# Mutating an antibody Fv against a DUF551 domain-containing protein

The target is a DUF551 domain-containing protein: MSDWQDIATAPLDGTEILLASIGQTFDGVPVPPRVTLGHYTVGDELLRDAGDCGGACRCPEYEEIEPFWMSWDGGFTDENPPTHWQPLPAPPTE

The starting Fv, with its heavy chain (HC) and light chain (LC) each numbered sequentially: VH: QVQLVQSGAEVKKPGASVKVSCKASGYKFTDYNMHWVRQAPGQGLEWMGYIIPRYSLAKYNEKFKGKATMTSDTSASTAYMELSSLRSDDTAVYYCARIDGGSPGAFGYWGQGTTVTVSS VL: DIVMTQSPSTLSASVGDRVTITCKASQSIINFLAWYQQKPGKAPKLLISDASTLQSGVPSRFSGSGSGTEFTLTISSLQPDDFATYFCQQGISMPMTFGQGTKLEIK

Co-folded model of the target and the binder:
């Protein structure tokens, strides 16, 4: 039996967790289900180098991006957001 | 059908740089990260980092910070990796790879590899 | 970094043999372990994900087992096509790391 929880209860502090989406049809396009590792972005992860003049001018060097569910493989979008989560299992003890 | 096609082999002198491309097809490019893995001659595999095309945001294995720069062009569905200040020990095959989607942390799709040879 | 250690480094075997390759992680990776096959001049091919899930198109003679820190890849009856190098890889922690590889050779 799966211990999946609604994404609304997920930690937003950068804790690495299992994320799932259940798949759906969005705007006529099938969006497949997926399971992956990820976390909600925090801190310096929200800053992207703006690079608009290669550092030659005194403009802001960084652009703030909105928080998102980050996973190693990608794939969570507005059209296919994570819907469920669960914590990683505790490591085994000897 | 997911396909990753890399640019051709490169021969470079020490101190030069090289930019390897990886053109993706068969999936929505911005839905998945693109990873880079290297393999020195006769050696094992080393994970180098990845680019998040949706956000133009790269994450690196600490070993390769300052050596590798990972970027993407979403309009061309292409990921790039640039290696700077090449040394002979940068000689390797460089692969782009994508996670299988249903199998966290497992690379289901690989480019054919790009051989970079650094010699004087 | 999580160190992945394979054994043996080289394995000589004959067609029809049962072979087992082991992979040890320096800390628990739960079941986030993949096995790859690589032939000379080719990219690695994913055989097994999540320690035991056989990938589509991979022959059923391949199987994986284990959890936590110890994992095995088993080929139940070697075929000529199976002589290659095998790698394990953990996918739970950045940086992702691979085992050093096991070369499976004809005896």
């Amino acid at each position: 039996m799966s211990d999946w929880q609604d994404i609304a209860t997920a930690p937003l502090d950068g804790t690495e967790i299992l994320l799932a989406s259940i798949g759906q049809t969005f705007d006529g396009v099938p969006v497949p289900p997926r399971v992956t590792l990820g976390h909600y972005t925090v801190g310096d992860e929200l800053l992207r180098d703006a690079g608009d003049c290669g550092g030659a001018c005194r403009c802001p060097e960084y652009e703030e991006i909105e928080p998102f569910w980050m996973s190693w493989d990608g794939g969570f979008t507005d059209e296919n957001p994570p819907t469920h989560w669960q914590p990683l299992p505790a490591p085994p003890t000897e | 059908q997911v396909q990753l096609v890399q640019s051709g082999a490169e021969v470079k002198k020490p101190g030069a740089s090289v930019k390897v491309s990886c053109k993706a097809s068969g999936y929505k490019f911005t839905d998945y990260n693109m990873h880079w893995v290297r393999q020195a001659p006769g050696q094992g595999l080393e994970w180098m980092g990845y680019i998040i095309p949706r956000y133009s945001l790269a994450k690196y294995n600490e070993k390769f910070k300052g050596k590798a720069t990972m970027t993407s062009d979403t309009s061309a569905s292409t990921a790039y990796m640039e290696l700077s200040s090449l040394r002979s020990d940068d000689t390797a095959v460089y692969y782009c790879a994508r996670i299988d989607g249903g199998s966290p942390g497992a690379f289901g799709y690989w480019g054919q590899g790009t051989t970079v040879t650094v010699s004087s | 970094d999580i160190v992945m250690t394979q054994s043996p480094s080289t394995l000589s075997a004959s067609v029809g043999d049962r072979v087992t390759i082991t992979c040890k992680a320096s800390q628990s990776i739960i079941n986030f372990l993949a096995w790859y096959q690589q032939k000379p001049g080719k990219a690695p091919k994913l055989l097994i994900s999540d320690a035991s899930t056989l990938q589509s198109g991979v022959p059923s003679r391949f199987s994986g087992s284990g959890s936590g820190t110890e994992f095995t890849l088993t080929i139940s009856s070697l075929q000529p096509d199976d002589f290659a190098t095998y790698f394990c890889q953990q996918g739970i922690s950045m940086p992702m790391t691979f085992g050093q590889g096991t070369k499976l050779e004809i005896k």

All structures and effects on binding here are a prediction model's plausible guesses, and none has been measured.

1. HC asparagine 33 to histidine is worth a look, because it is predicted to impair binding. In CDR-H1, HC Asn33 hydrogen-bonds to the backbone of target Ser71 and Trp72, while its own backbone pairs with that of target Asp73. The variant cannot be placed reliably on the target, so we can only infer that a bulkier ring fits these bonds poorly. The starting design remains the template, the best design so far.

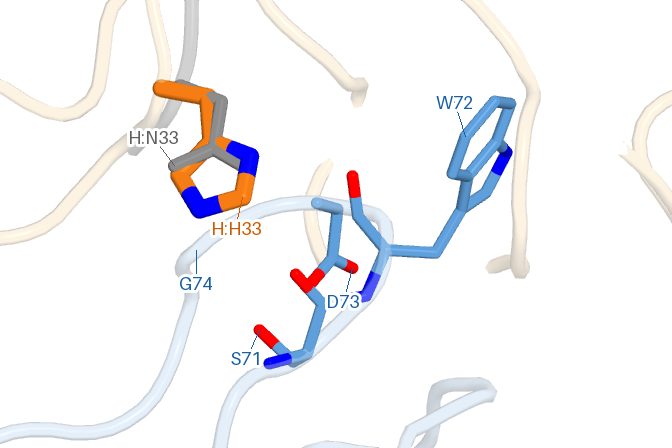
HC asparagine 33 to histidine, with the old side chain gray, the new one orange, and target Ser71, Trp72, Asp73 and Gly74 blue. Only one of the repeated predictions is pictured each time, with dashes for its possible hydrogen bonds; a bond that most other predictions lack is treated as absent in the text.

2. Here is the call for HC isoleucine 52 to phenylalanine: predicted binding is up. At this CDR-H2 position, isoleucine touches only target Met70, whereas phenylalanine also reaches target Phe68, Gly74 and Gly75. Glycines leave their backbone accessible, which probably suits a flat ring. That seems to outweigh the loss of HC Tyr32's contacts with target Arg34 and HC Tyr55's backbone hydrogen bond to target Arg48. This variant becomes the template.

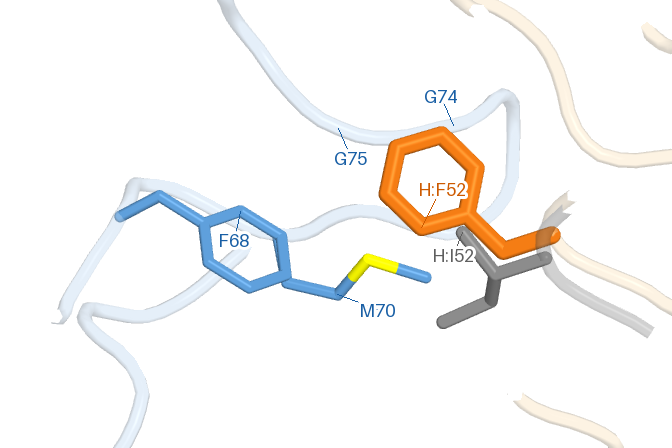
HC isoleucine 52 to phenylalanine, beside target Phe68, Met70, Gly74 and Gly75.

3. Once HC aspartate 31 to glycine and HC asparagine 33 to serine are combined, binding is expected to fall far below the template's. In the template, these CDR-H1 residues hydrogen-bond to the target's backbone, HC Asp31 at Gly75 and HC Asn33 from Ser71 to Asp73. The variant yields no trustworthy bound structure, and this step alone cannot divide the blame. Neither mutation is kept.

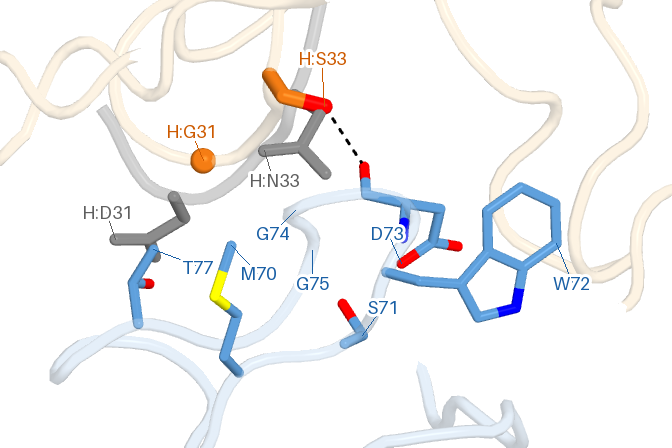
HC aspartate 31 to glycine and asparagine 33 to serine, with target Met70 through Gly75 and Thr77.

4. With HC asparagine 33 to serine present alone, the binder's modelled hold loosens sharply. Serine is therefore enough to cause a loss like that in step 3. The binder's placement is again uncertain, but serine is plausibly too short to bridge the target backbone as asparagine's amide does. Both a larger and a smaller polar residue fare worse, and HC Asn33 stays.

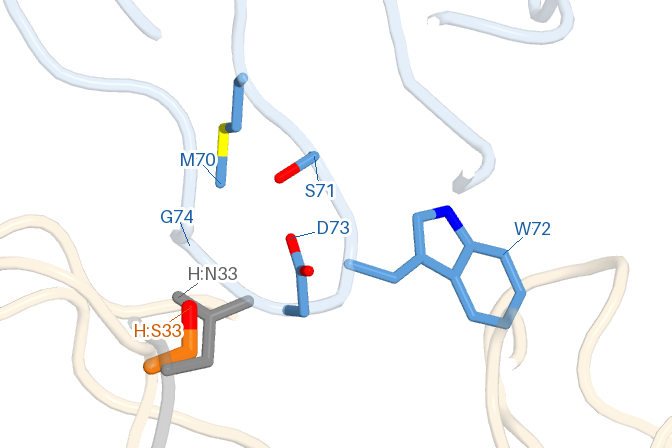
HC asparagine 33 to serine, with target Met70 through Gly74.

5. The binder is changed by HC proline 104 to lysine and LC serine 93 to threonine. What follows is a predicted enhancement of binding. In CDR-H3, the lysine keeps proline's contact with target Val35 but gives up target Thr36. In CDR-L3, serine only grazes target Trp72, while threonine, with its extra methyl group, rests against target Leu88. Elsewhere, HC Lys59 gains a salt bridge to target Glu45, and HC His35 and LC Gln27 settle against target Trp72 and Pro91, respectively. HC Asp31 loses its bond to target Gly75, and HC Tyr50 leaves target Met70. Neither mutation can take sole credit, and both enter the template.

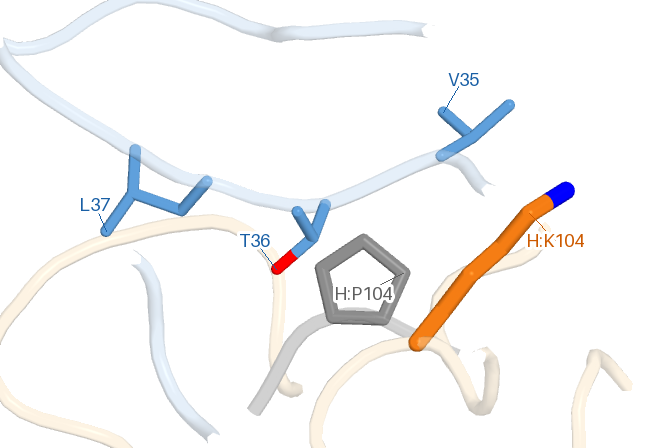
HC proline 104 to lysine, near target Val35, Thr36 and Leu37.

6. LC glycine 91 to alanine deserves a look, because it improves computed binding. This CDR-L3 residue keeps its backbone hydrogen bond to target Trp72 and now also presses against that tryptophan, suggesting that the added methyl fills a small gap. HC Tyr50 regains target Met70, although LC Thr93 parts from target Leu88. The alanine is carried forward.

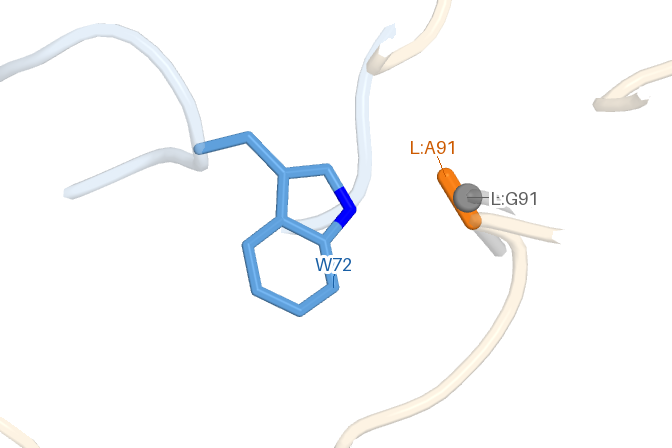
LC glycine 91 to alanine, beside target Trp72.

7. The call for HC tyrosine 50 to tryptophan is that predicted binding is down steeply. The CDR-H2 tyrosine lies against target Met70 and Trp72, but its replacement keeps only the methionine. HC His35 and HC Trp47 also stop packing against target Trp72, and HC Tyr32 loses target Asp73. The larger ring probably disturbs the snug enclosure around the target tryptophan, and a new contact between LC Phe32 and target Leu37 does not compensate. The template is unchanged.

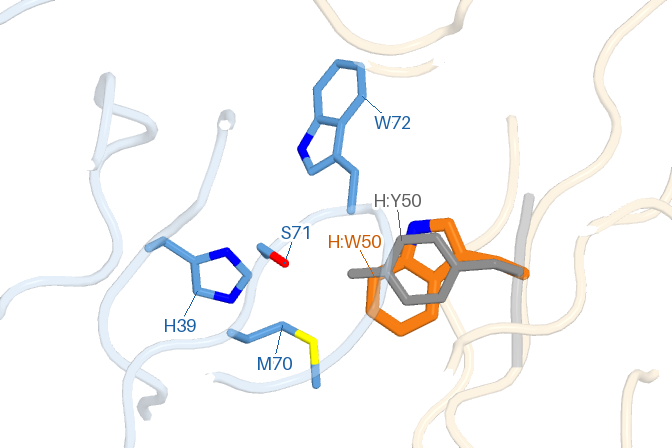
HC tyrosine 50 to tryptophan, with target His39, Met70, Ser71 and Trp72.

8. Once HC glycine 105 to phenylalanine is introduced, binding is expected to decrease greatly relative to the template. The CDR-H3 glycine just brushes target Trp72. Phenylalanine reaches target Thr36 and Leu37, but the whole binder shifts. Although LC Ile92 gains target Leu88, LC Gln27, Phe32 and Ala91 lose their respective contacts with target Pro91, Thr36 and Trp72. There seems to be no room for a ring without displacing the LC, so the glycine stays.

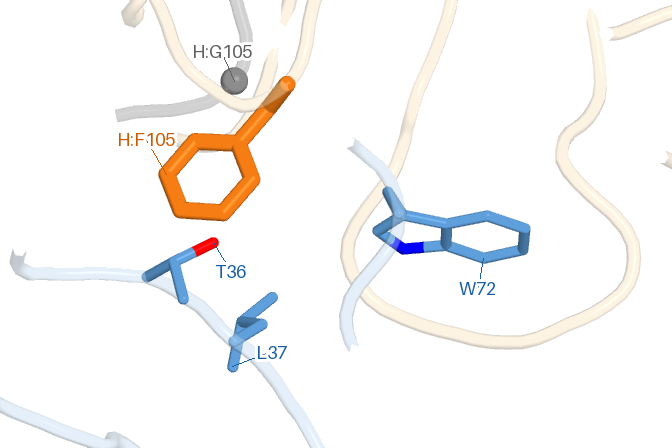
HC glycine 105 to phenylalanine, with target Thr36, Leu37 and Trp72.

9. Provided HC phenylalanine 52 to histidine and LC methionine 94 to serine are both present, the binder's predicted hold stays about the same. Histidine still covers target Phe68, Met70 and Gly74, trading contact with target Gly75 for a hydrogen bond to the backbone of target Gly74. In CDR-L3, serine touches target Trp72 as methionine does. Each mutation may be neutral, or their effects may cancel. Neither is adopted.

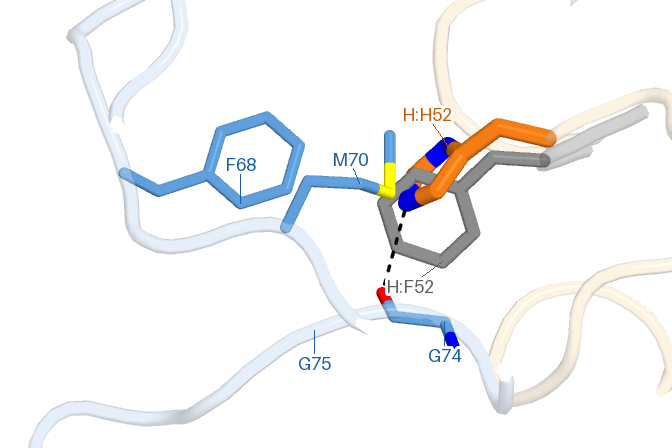
HC phenylalanine 52 to histidine, beside target Phe68, Met70, Gly74 and Gly75.

10. The binder is changed by HC tyrosine 32 to proline. What follows for modelled binding is essentially no net effect. The CDR-H1 tyrosine leans on target Asp73, which proline hardly reaches, and neighbouring HC Asn33 loses its backbone bond to that aspartate. The contacts do not explain why these losses cost so little. The template stands.

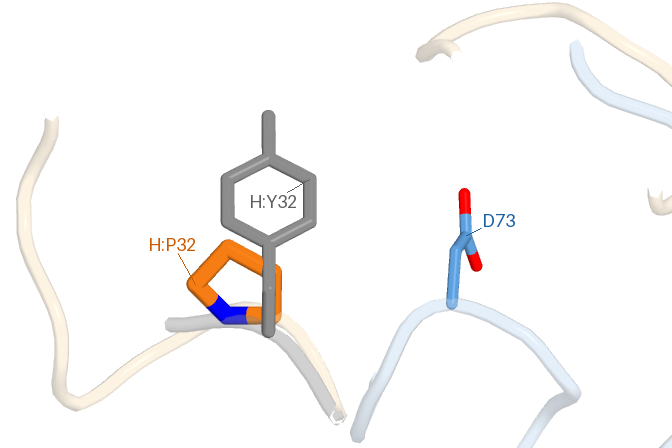
HC tyrosine 32 to proline, beside target Asp73.

11. HC tyrosine 55 to glutamine is worth a look, because it leaves predicted binding about where it is. This CDR-H2 tyrosine sits against target Arg48, Ile65 and Phe68. Glutamine keeps the two hydrophobic partners and meets the arginine through a backbone hydrogen bond instead, so a ring appears dispensable here. The template keeps its tyrosine.

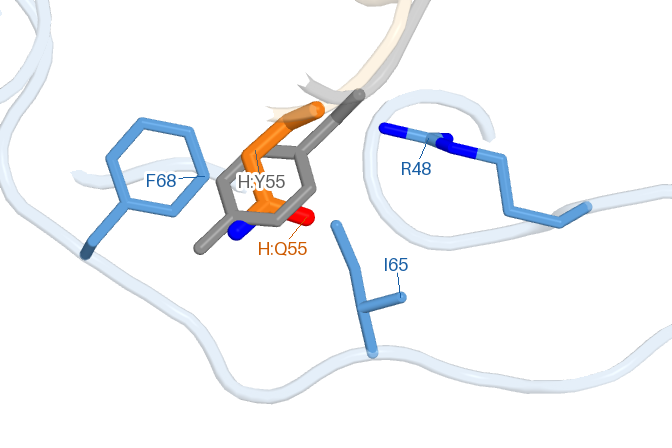
HC tyrosine 55 to glutamine, with target Arg48, Ile65 and Phe68.

12. Here is the call for HC phenylalanine 52 to methionine: computed binding is far lower. Methionine retains target Phe68 but loses target Met70, Gly74 and Gly75. Although HC Leu57 picks up target Phe68, HC Tyr32, LC Ala91 and LC Ile92 lose target Asp73, Trp72 and Pro89, respectively. Taken with isoleucine and histidine, this suggests that a flat ring matters more here than hydrophobicity alone. HC Phe52 stays.

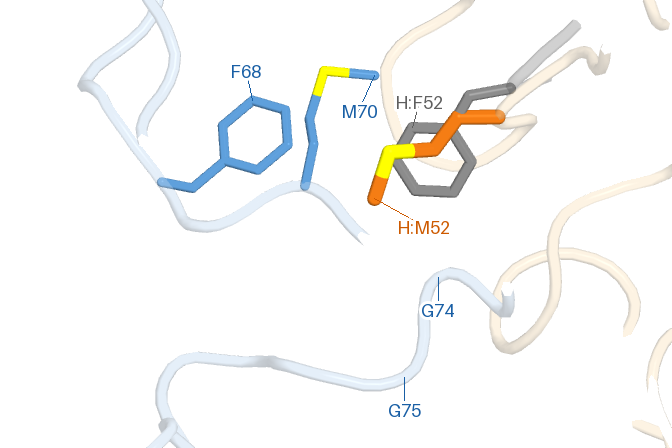
HC phenylalanine 52 to methionine, beside target Phe68, Met70, Gly74 and Gly75.

13. Once HC tyrosine 32 to lysine is in place, binding is expected to increase relative to the template. Lysine preserves tyrosine's packing against target Asp73 and adds a salt bridge to it. With no other contacts changing, the pairing of opposite charges is the likely source of the gain. HC Lys32 joins the template.

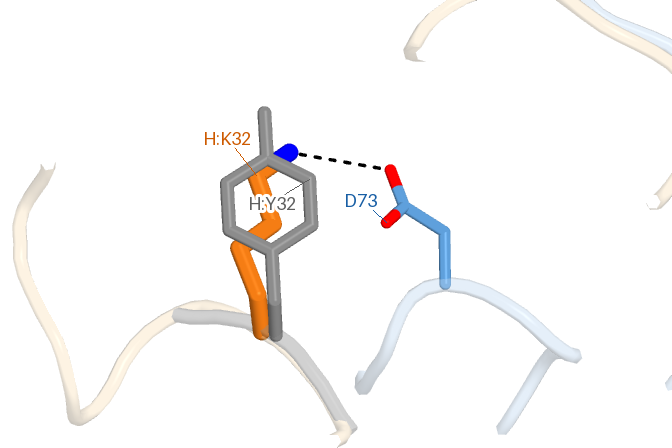
HC tyrosine 32 to lysine, beside target Asp73.

14. With HC phenylalanine 52 to histidine and LC methionine 94 to glutamate both present, the binder's hold is predicted to loosen. The histidine makes the same contacts as in step 9, which points suspicion at the glutamate, though the template has changed in between. LC Glu94 still touches target Trp72 but brings its negative charge near target Glu16, where repulsion is likely. The salt bridge from HC Lys59 to target Glu45 also disappears. Both mutations are dropped.

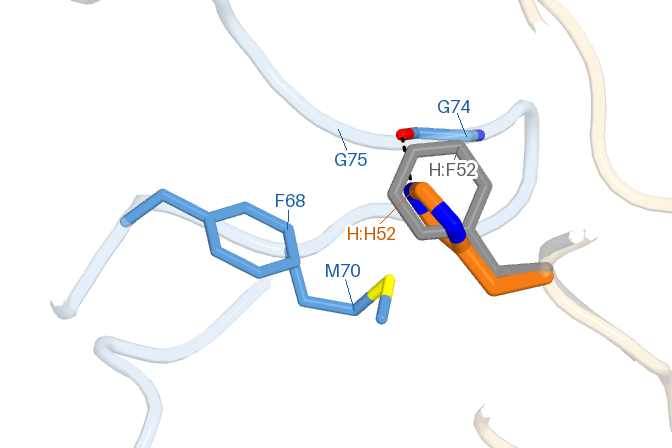
HC phenylalanine 52 to histidine, with target Phe68, Met70, Gly74 and Gly75.

15. The binder is changed by HC tyrosine 55 to tryptophan. What follows is no appreciable change in predicted binding. Tryptophan meets target Arg48, Ile65 and Phe68 just as tyrosine does, so its extra surface finds no new partner. As with glutamine, the position seems tolerant, and the template is retained.

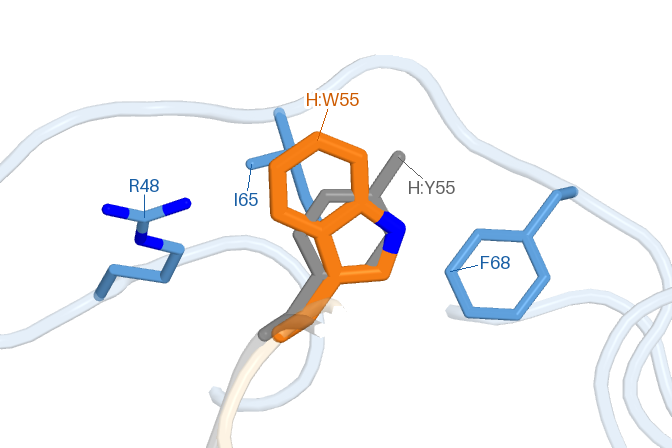
HC tyrosine 55 to tryptophan, with target Arg48, Ile65 and Phe68.

The best design overall is the template from step 13, carrying HC Lys32, Phe52 and Lys104 with LC Ala91 and Thr93. It is predicted to bind far better than the starting design, with moderate confidence in the modelled interface.

Its sequence is: VH: QVQLVQSGAEVKKPGASVKVSCKASGYKFTDKNMHWVRQAPGQGLEWMGYIFPRYSLAKYNEKFKGKATMTSDTSASTAYMELSSLRSDDTAVYYCARIDGGSKGAFGYWGQGTTVTVSS VL: DIVMTQSPSTLSASVGDRVTITCKASQSIINFLAWYQQKPGKAPKLLISDASTLQSGVPSRFSGSGSGTEFTLTISSLQPDDFATYFCQQAITMPMTFGQGTKLEIK

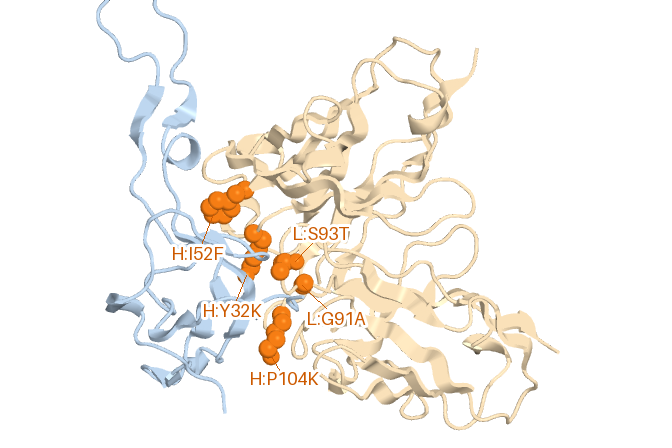
The whole final complex, with the target pale blue, the binder pale orange and the side chains that differ from the start as orange spheres.

The predictions favor a binder built around the target's stretch from Met70 to Gly75. Target Trp72 is enclosed by HC His35, Trp47, Tyr50 and Ile99 together with LC Ala91, Met94 and Met96, and alanine serves better than glycine at LC 91. The nearby target backbone is best matched by asparagine at HC 33, target Asp73 by a positive charge at HC 32, and the patch of target Phe68, Met70, Gly74 and Gly75 by a flat ring at HC 52. HC Lys104 and LC Thr93 are supported only as a pair, while HC 55 accepts tyrosine, glutamine or tryptophan.

The predictions disfavor histidine or serine at HC 33, isoleucine or methionine at HC 52, added bulk at HC 50 or HC 105, and probably a negative charge at LC 94, close to target Glu16.